# A nanobody against an alphaproteobacterial cupin

Target, a cupin from Alphaproteobacteria (possibly one domain of it): MNKKIAYKDLEKDGHKNIVLVEKEPNYFLDNHFHNFNVDIIILSGFLEIGLSKSSVILYPGSRFKLKKNETHTERAGPEGVNFLSARPE

Starting nanobody: QVQLVESGGGSVQAGGSLRLSCAASGYTSSIQSVAWFRQAPGKGDERVAVIVFFIDYTNYADSVKGRFTISQDNAKNTVYLQMNSLKPEDTALYYCASNSVPRNREPVDNWGQGTQVTVSS

Predicted starting complex, target first:
Amino acid sequence: MNKKIAYKDLEKDGHKNIVLVEKEPNYFLDNHFHNFNVDIIILSGFLEIGLSKSSVILYPGSRFKLKKNETHTERAGPEGVNFLSARPE
Amino acid sequence: QVQLVESGGGSVQAGGSLRLSCAASGYTSSIQSVAWFRQAPGKGDERVAVIVFFIDYTNYADSVKGRFTISQDNAKNTVYLQMNSLKPEDTALYYCASNSVPRNREPVDNWGQGTQVTVSS
Repeated sequence: MNKKIAYKDLEKDGHKNIVLVEKEPNYFLDNHFHNFNVDIIILSGFLEIGLSKSSVILYPGSRFKLKKNETHTERAGPEGVNFLSARPE
Repeated sequence: QVQLVESGGGSVQAGGSLRLSCAASGYTSSIQSVAWFRQAPGKGDERVAVIVFFIDYTNYADSVKGRFTISQDNAKNTVYLQMNSLKPEDTALYYCASNSVPRNREPVDNWGQGTQVTVSS
């Protein structure tokens, strides 16, 4: 996924604080939540999001949104993951 | 663990110019973007300009397009806001903010204290 195209897609939706996040192979973050709405686009690798009753695997080009205060896990694939993440201003 | 310090604010007549500086120190290699915000009395914060290093991109609020220019000096770890054709409505506290993503850490927002700009008619 092209970084500049992905950045502009997020900016078009009104996001003003967008960062590039890089996670190492097999990165895992156990159950947690954010005090802001999550909106991300995967650039390379993949990321598994564990929800209370399901999981979602995100691959390059995937757009993923999660409401604030939703408990979830995060696991990067065997090659890691790079994604853009919108953050609150 | 990034610190931002603004300078260059002051009082100027309408039509004048000022250049603000945002000097970064600490873990500056983790900085991905720098933005200038302003807060005028009785108004919320407005992002006036942003520079995004990993895609070589700048953008401006409509209210300042053509008058303000954001730029950087890599050698000095400093981002500038050149403000031309200043108007009384540009009067505000101007502050810079950065977003840093240290390796294998969560993104961190950093803010400066701000520098006052006052434009008299």

The target site spans helical residues (Lys3, Lys4, Tyr7, Glu11), strand residues (Ile18 through Lys23, Leu84) and loop residues including Lys16, Asn17, Glu24, Tyr27, Arg87 and Glu89. Numbering runs sequentially along each chain, with no antibody scheme, and residues belong to the nanobody unless marked as the target's.

Nothing here is measured: every structure and every effect on binding is a model's prediction. Each mutant is built on and compared with the incumbent, the best design so far.

## CDR3 beside target Asn17

Problem 1. Asn99 in CDR3 hydrogen-bonds to target Asn17 and rests against target Val19. Is p.Asn99Ser likely to reinforce the interaction?

Solution. No, it likely undermines it severely. The mutant cannot be placed reliably on the target. Serine may be too short to reach both partners.

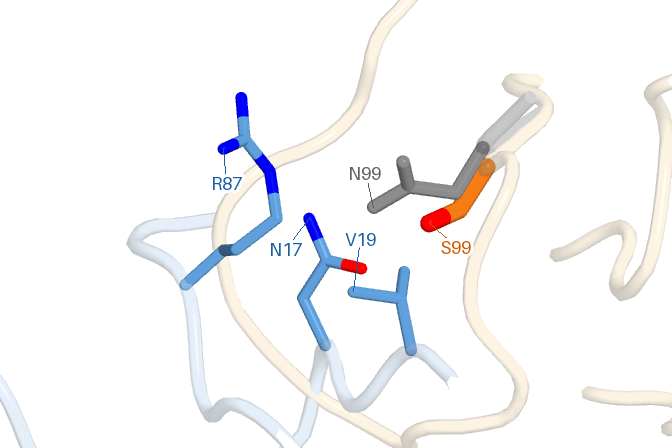
The p.Asn99Ser mutant overlaid on the earlier pose near target Asn17, Val19 and Arg87, with the old side chain gray, the new one orange and target residues blue. Dashes in these pictures mark polar contacts in a single prediction; only those that persist from model to model count as bonds in the text.

Problem 2. Asp109 in CDR3 also hydrogen-bonds to target Asn17. Is the predicted effect of p.Asp109Thr on affinity positive, negative or null?

Solution. Positive, and the mutant becomes the incumbent. Thr109 makes no lasting target contact, so contacts do not explain the gain. Shedding a charge near the interface may help.

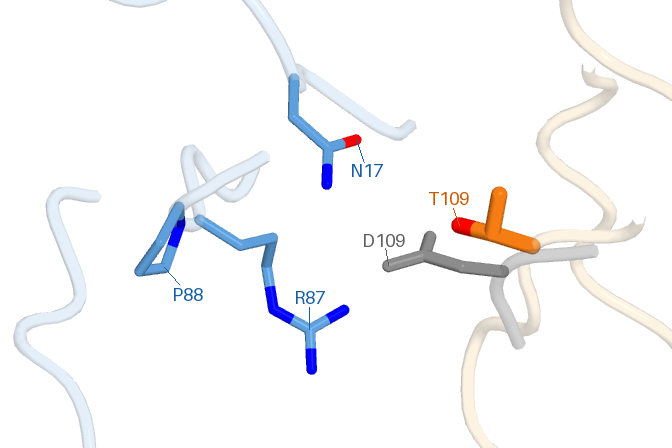
The p.Asp109Thr edit with target Asn17, Arg87 and Pro88.

## CDR2 and the target's helical face

Problem 3. Asp56 in CDR2 only grazes target Lys4. Is p.Asp56Tyr a gain, a loss or neutral for predicted binding?

Solution. A large loss, with no dependable binding arrangement. So faint a contact explains little; aspartate may instead support the loop's turn.

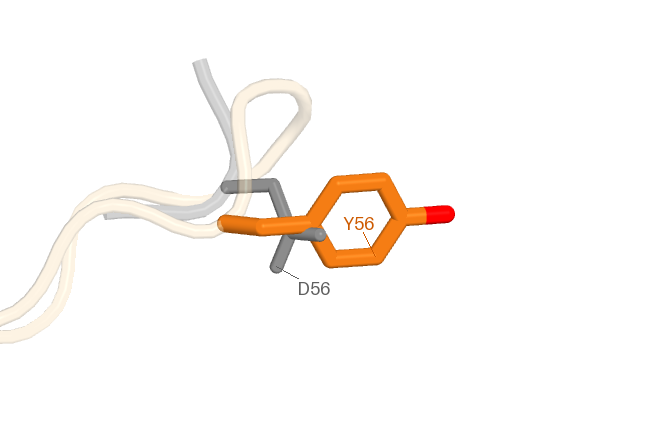
The p.Asp56Tyr mutant overlaid on the earlier pose, with no target residue close enough to draw.

Problem 4. Val52 in CDR2 lies against target Tyr7. What verdict describes the expected binding consequence of p.Val52Tyr?

Solution. Decline, and a steep one. The complex's geometry becomes uncertain, perhaps because a space suited to valine cannot take an aromatic ring.

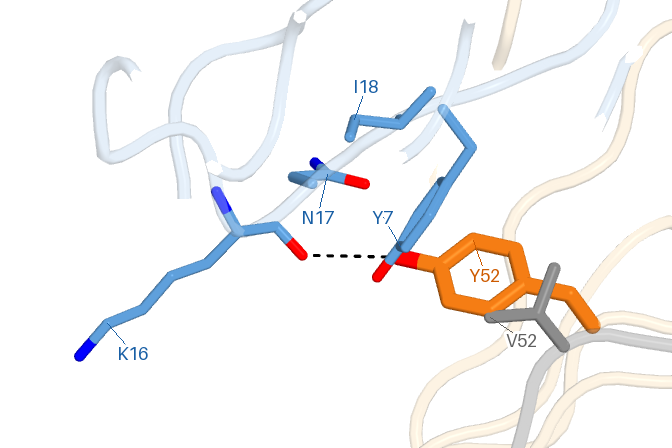
The p.Val52Tyr edit with target Tyr7, Lys16, Asn17 and Ile18.

Problem 5. Phe54 in CDR2 nestles among target Tyr7, Leu20 and Leu84. Is p.Phe54Leu predicted to undermine what the incumbent does well?

Solution. Yes, badly: no convincing complex emerges. Leucine is hydrophobic too, but probably lacks the broad, flat surface that fits this patch.

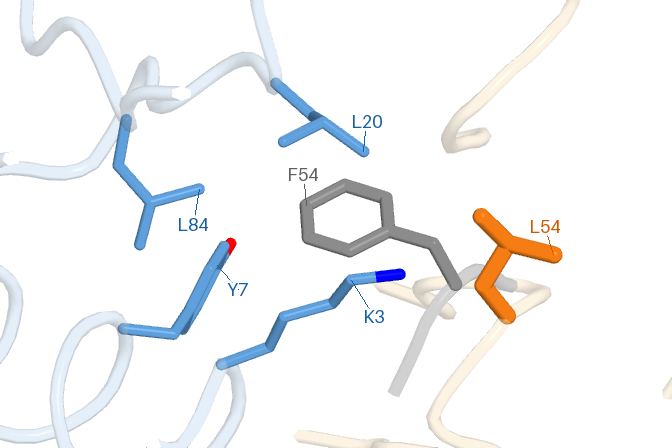
The p.Phe54Leu mutant overlaid on the earlier pose near target Lys3, Tyr7, Leu20 and Leu84.

## Across CDR2 and CDR3

Problem 6. Asn99 still bonds to target Asn17 and touches target Val19. Is it correct that p.Asn99Asp outperforms the incumbent in predicted binding?

Solution. Incorrect; performance is on par, and Asn99 stays. Aspartate touches both partners without the hydrogen bond, suggesting that asparagine's shape matters more than that bond.

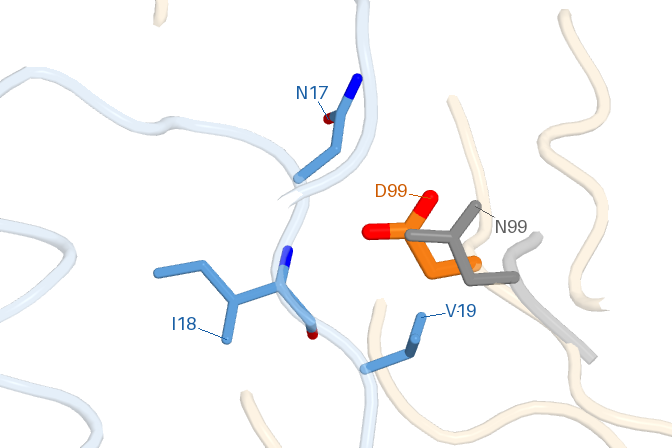
The p.Asn99Asp edit with target Asn17, Ile18 and Val19.

Problem 7. Tyr57 in CDR2 contacts target Lys4, Tyr7, Lys8 and Glu11, hydrogen-bonding to the last. Is p.Tyr57Gln likely to reinforce the interaction?

Solution. Yes, it likely does, and the edit is kept. Gln57 retains only the hydrogen bond. Phe54 now reaches target Val19, and Asn104 gains bonds to the backbone of target Glu22 and Glu24. Arg47 no longer leans on target Lys16, and Asn59 loses its bond to target Glu11. Removing the ring may let the nanobody settle closer to the strand.

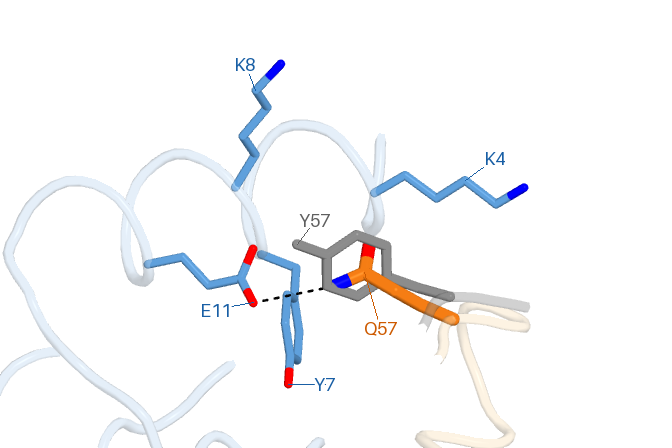
The p.Tyr57Gln edit with target Lys4, Tyr7, Lys8 and Glu11.

Problem 8. Phe54 now touches target Tyr7, Val19, Leu20 and Leu84. Is the predicted effect of p.Phe54Trp on affinity positive, negative or null?

Solution. Negative, so Phe54 stays. Tryptophan keeps those partners and adds target Ile18 and Lys3, with a backbone hydrogen bond to the latter. The wider contact does not explain the drop; the larger ring may strain the fit.

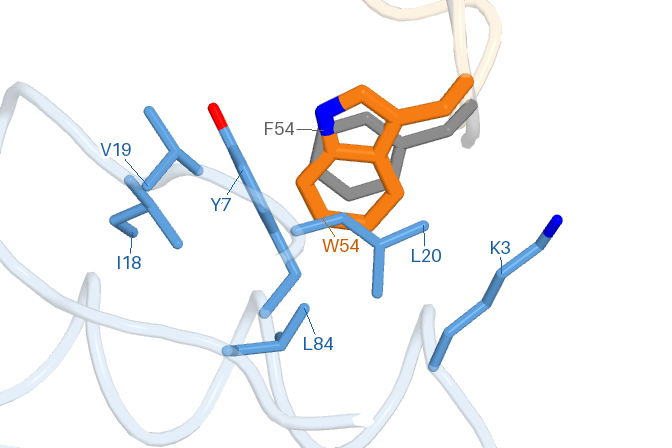
The p.Phe54Trp edit with target Lys3, Tyr7, Ile18, Val19, Leu20 and Leu84.

Problem 9. Val108 in CDR3 has no persistent contact with the target. Is p.Val108Thr a gain, a loss or neutral for predicted binding?

Solution. A gain, carried forward. Thr108 does not engage the target either, so the cause is unclear. A similarly shaped but polar side chain may suit the loop better.

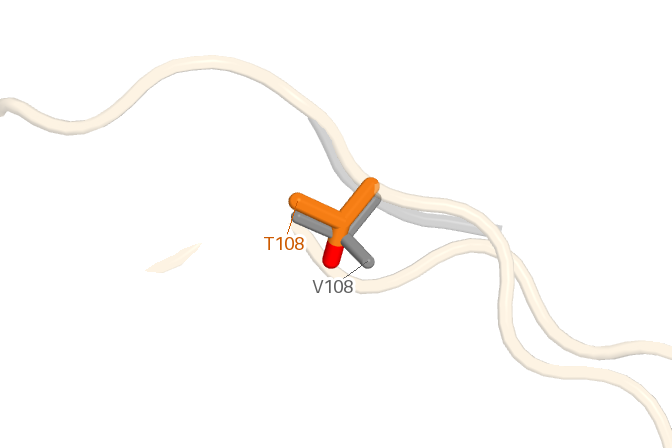
The p.Val108Thr edit, with no target residue close enough to draw.

Problem 10. Val52 still meets target Tyr7. What verdict describes the expected binding consequence of p.Val52Gly?

Solution. Decline, a sharp one, leaving the nanobody's placement in doubt. Glycine probably opens a gap and loosens the loop. With the tyrosine result, this suggests a narrow size preference.

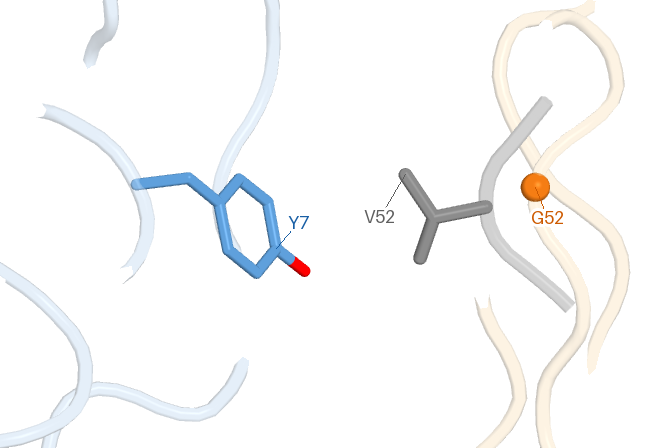
The p.Val52Gly mutant overlaid on the earlier pose near target Tyr7.

Problem 11. Asn99 bridges target Asn17 and Val19. Is p.Asn99Trp predicted to undermine what the incumbent does well?

Solution. Yes, severely. Trp99 touches only target Asn17, without a hydrogen bond. Glu106 gains a salt bridge to target Arg87, but Arg47, Gln57 and Val101 lose their links to target Glu89, Glu11 and Val21, respectively. The bulk probably shifts the whole nanobody.

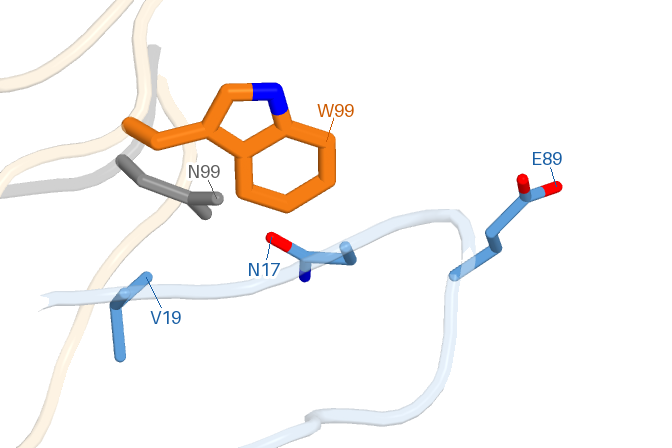
The p.Asn99Trp edit with target Asn17, Val19 and Glu89.

Problem 12. Arg105 in CDR3 just brushes target Lys23. Is it correct that p.Arg105Trp outperforms the incumbent in predicted binding?

Solution. Incorrect; it underperforms. Tryptophan is equally peripheral, while Arg47, Gln57 and Asn104 lose their links to target Glu89, Glu11 and Tyr27, respectively. The effect seems indirect, perhaps through loop shape.

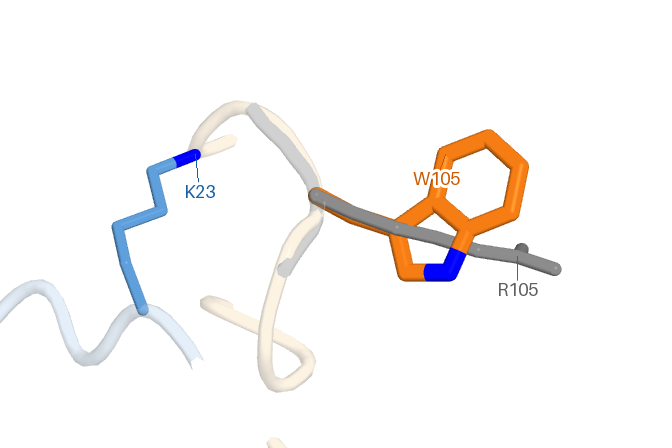
The p.Arg105Trp edit with target Lys23.

Problem 13. Gln57 hydrogen-bonds to target Glu11. Is p.Gln57Tyr, now alongside Thr108, likely to reinforce the interaction?

Solution. No, it likely undermines it. Tyrosine keeps the bond and recovers its helix contacts, but Phe54 leaves target Val19, Val101 leaves target Val21, and Asn104 loses its backbone pairing with target Glu22. Again the ring seems to trade strand contact for helix contact.

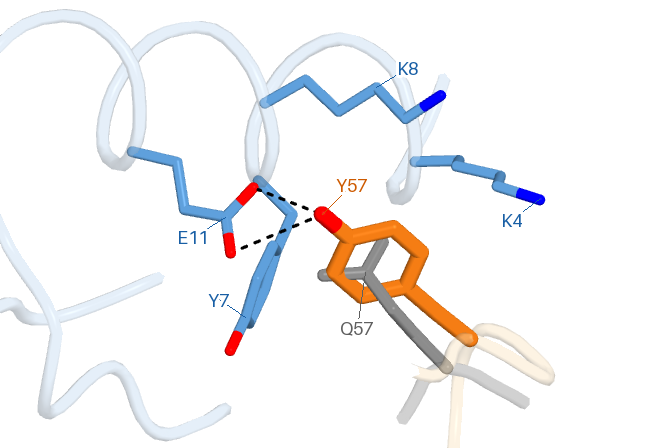
The p.Gln57Tyr edit with target Lys4, Tyr7, Lys8 and Glu11.

## CDR3 beside target Val19

Problem 14. Val101 in CDR3 sits against target Val19 and Val21. Is the predicted effect of p.Val101Asn on affinity positive, negative or null?

Solution. Strongly negative. Asn101 leaves both valines and hydrogen-bonds to the backbone of target Leu20, while Asn59 replaces Gln57 in bonding to target Glu11. The polar bond apparently cannot repay the lost hydrophobic contact.

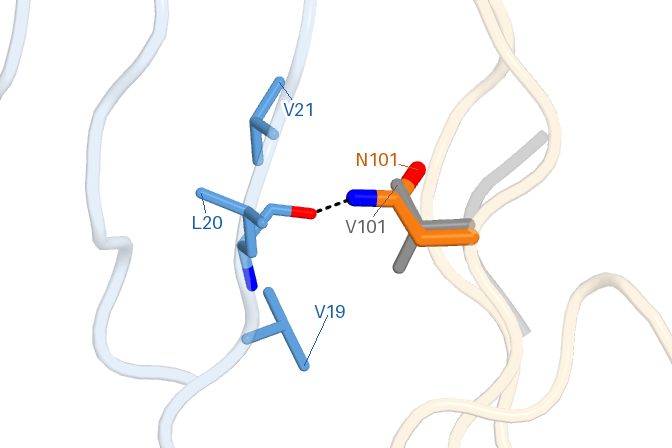
The p.Val101Asn edit with target Val19, Leu20 and Val21.

Problem 15. Pro107 in CDR3 presses against target Val19 and Arg87. Is p.Pro107Ser a gain, a loss or neutral for predicted binding?

Solution. A heavy loss, with no trustworthy placement on the target. Proline probably supplies both a nonpolar surface and loop rigidity that serine lacks.

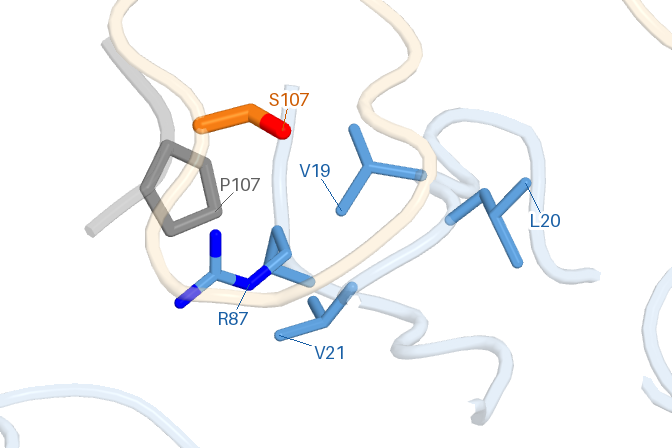
The p.Pro107Ser mutant overlaid on the earlier pose near target Val19, Leu20, Val21 and Arg87.

Problem 16. Asn99 retains its bond to target Asn17 and its contact with target Val19. What verdict describes the expected binding consequence of p.Asn99Tyr?

Solution. Decline, by a wide margin. Tyr99 touches only target Asn17, without a hydrogen bond. Asn59 and Glu106 gain links to target Glu11 and Arg87, while Val101 and Asn104 lose target Val21 and Tyr27, respectively. Like tryptophan, tyrosine seems too large here.

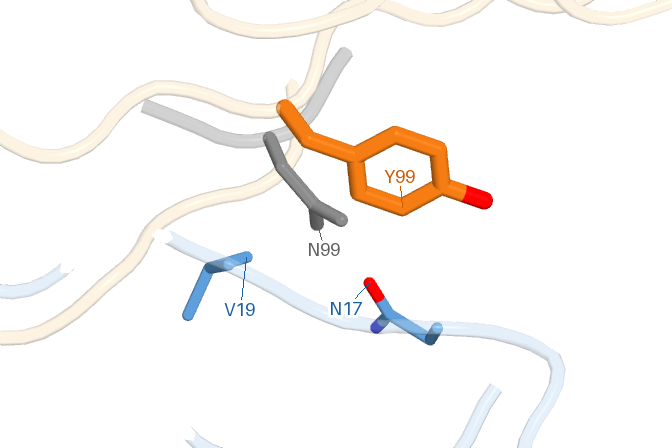
The p.Asn99Tyr edit with target Asn17 and Val19.

## The whole interface

The best design combines p.Tyr57Gln, p.Val108Thr and p.Asp109Thr. Its predicted binding is far better than the start's, though the modelled interface carries only moderate confidence.

Final nanobody: QVQLVESGGGSVQAGGSLRLSCAASGYTSSIQSVAWFRQAPGKGDERVAVIVFFIDQTNYADSVKGRFTISQDNAKNTVYLQMNSLKPEDTALYYCASNSVPRNREPTTNWGQGTQVTVSS

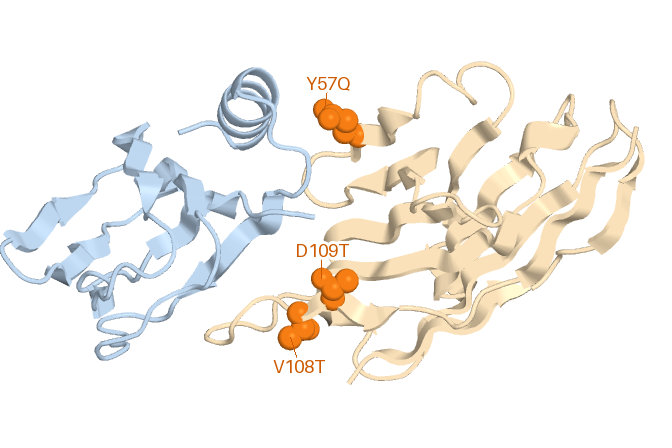
The final complex, with the target pale blue, the nanobody pale orange and side chains that differ from the start as orange spheres.

The predictions favor closely fitted nonpolar side chains at the core: Val52 on target Tyr7, Phe54 among target Tyr7, Val19, Leu20 and Leu84, and Val101 and Pro107 around target Val19. Position 99 suits asparagine or similarly shaped aspartate. At position 57, glutamine bonding to target Glu11 is preferred to tyrosine, and threonine is favored at 108 and 109 without steady target contact.

Gln32 and Asn104 bond to the target's backbone, Ile55 covers its helix, and Arg47 and Glu106 form salt bridges to target Glu89 and Lys23, though no mutant tests these positions.

The predictions argue against shrinking or enlarging residues 52, 54 and 99, making 101 or 107 polar, and replacing peripheral Asp56 or Arg105 with large aromatics. Fit appears to matter more to this target than extra contact.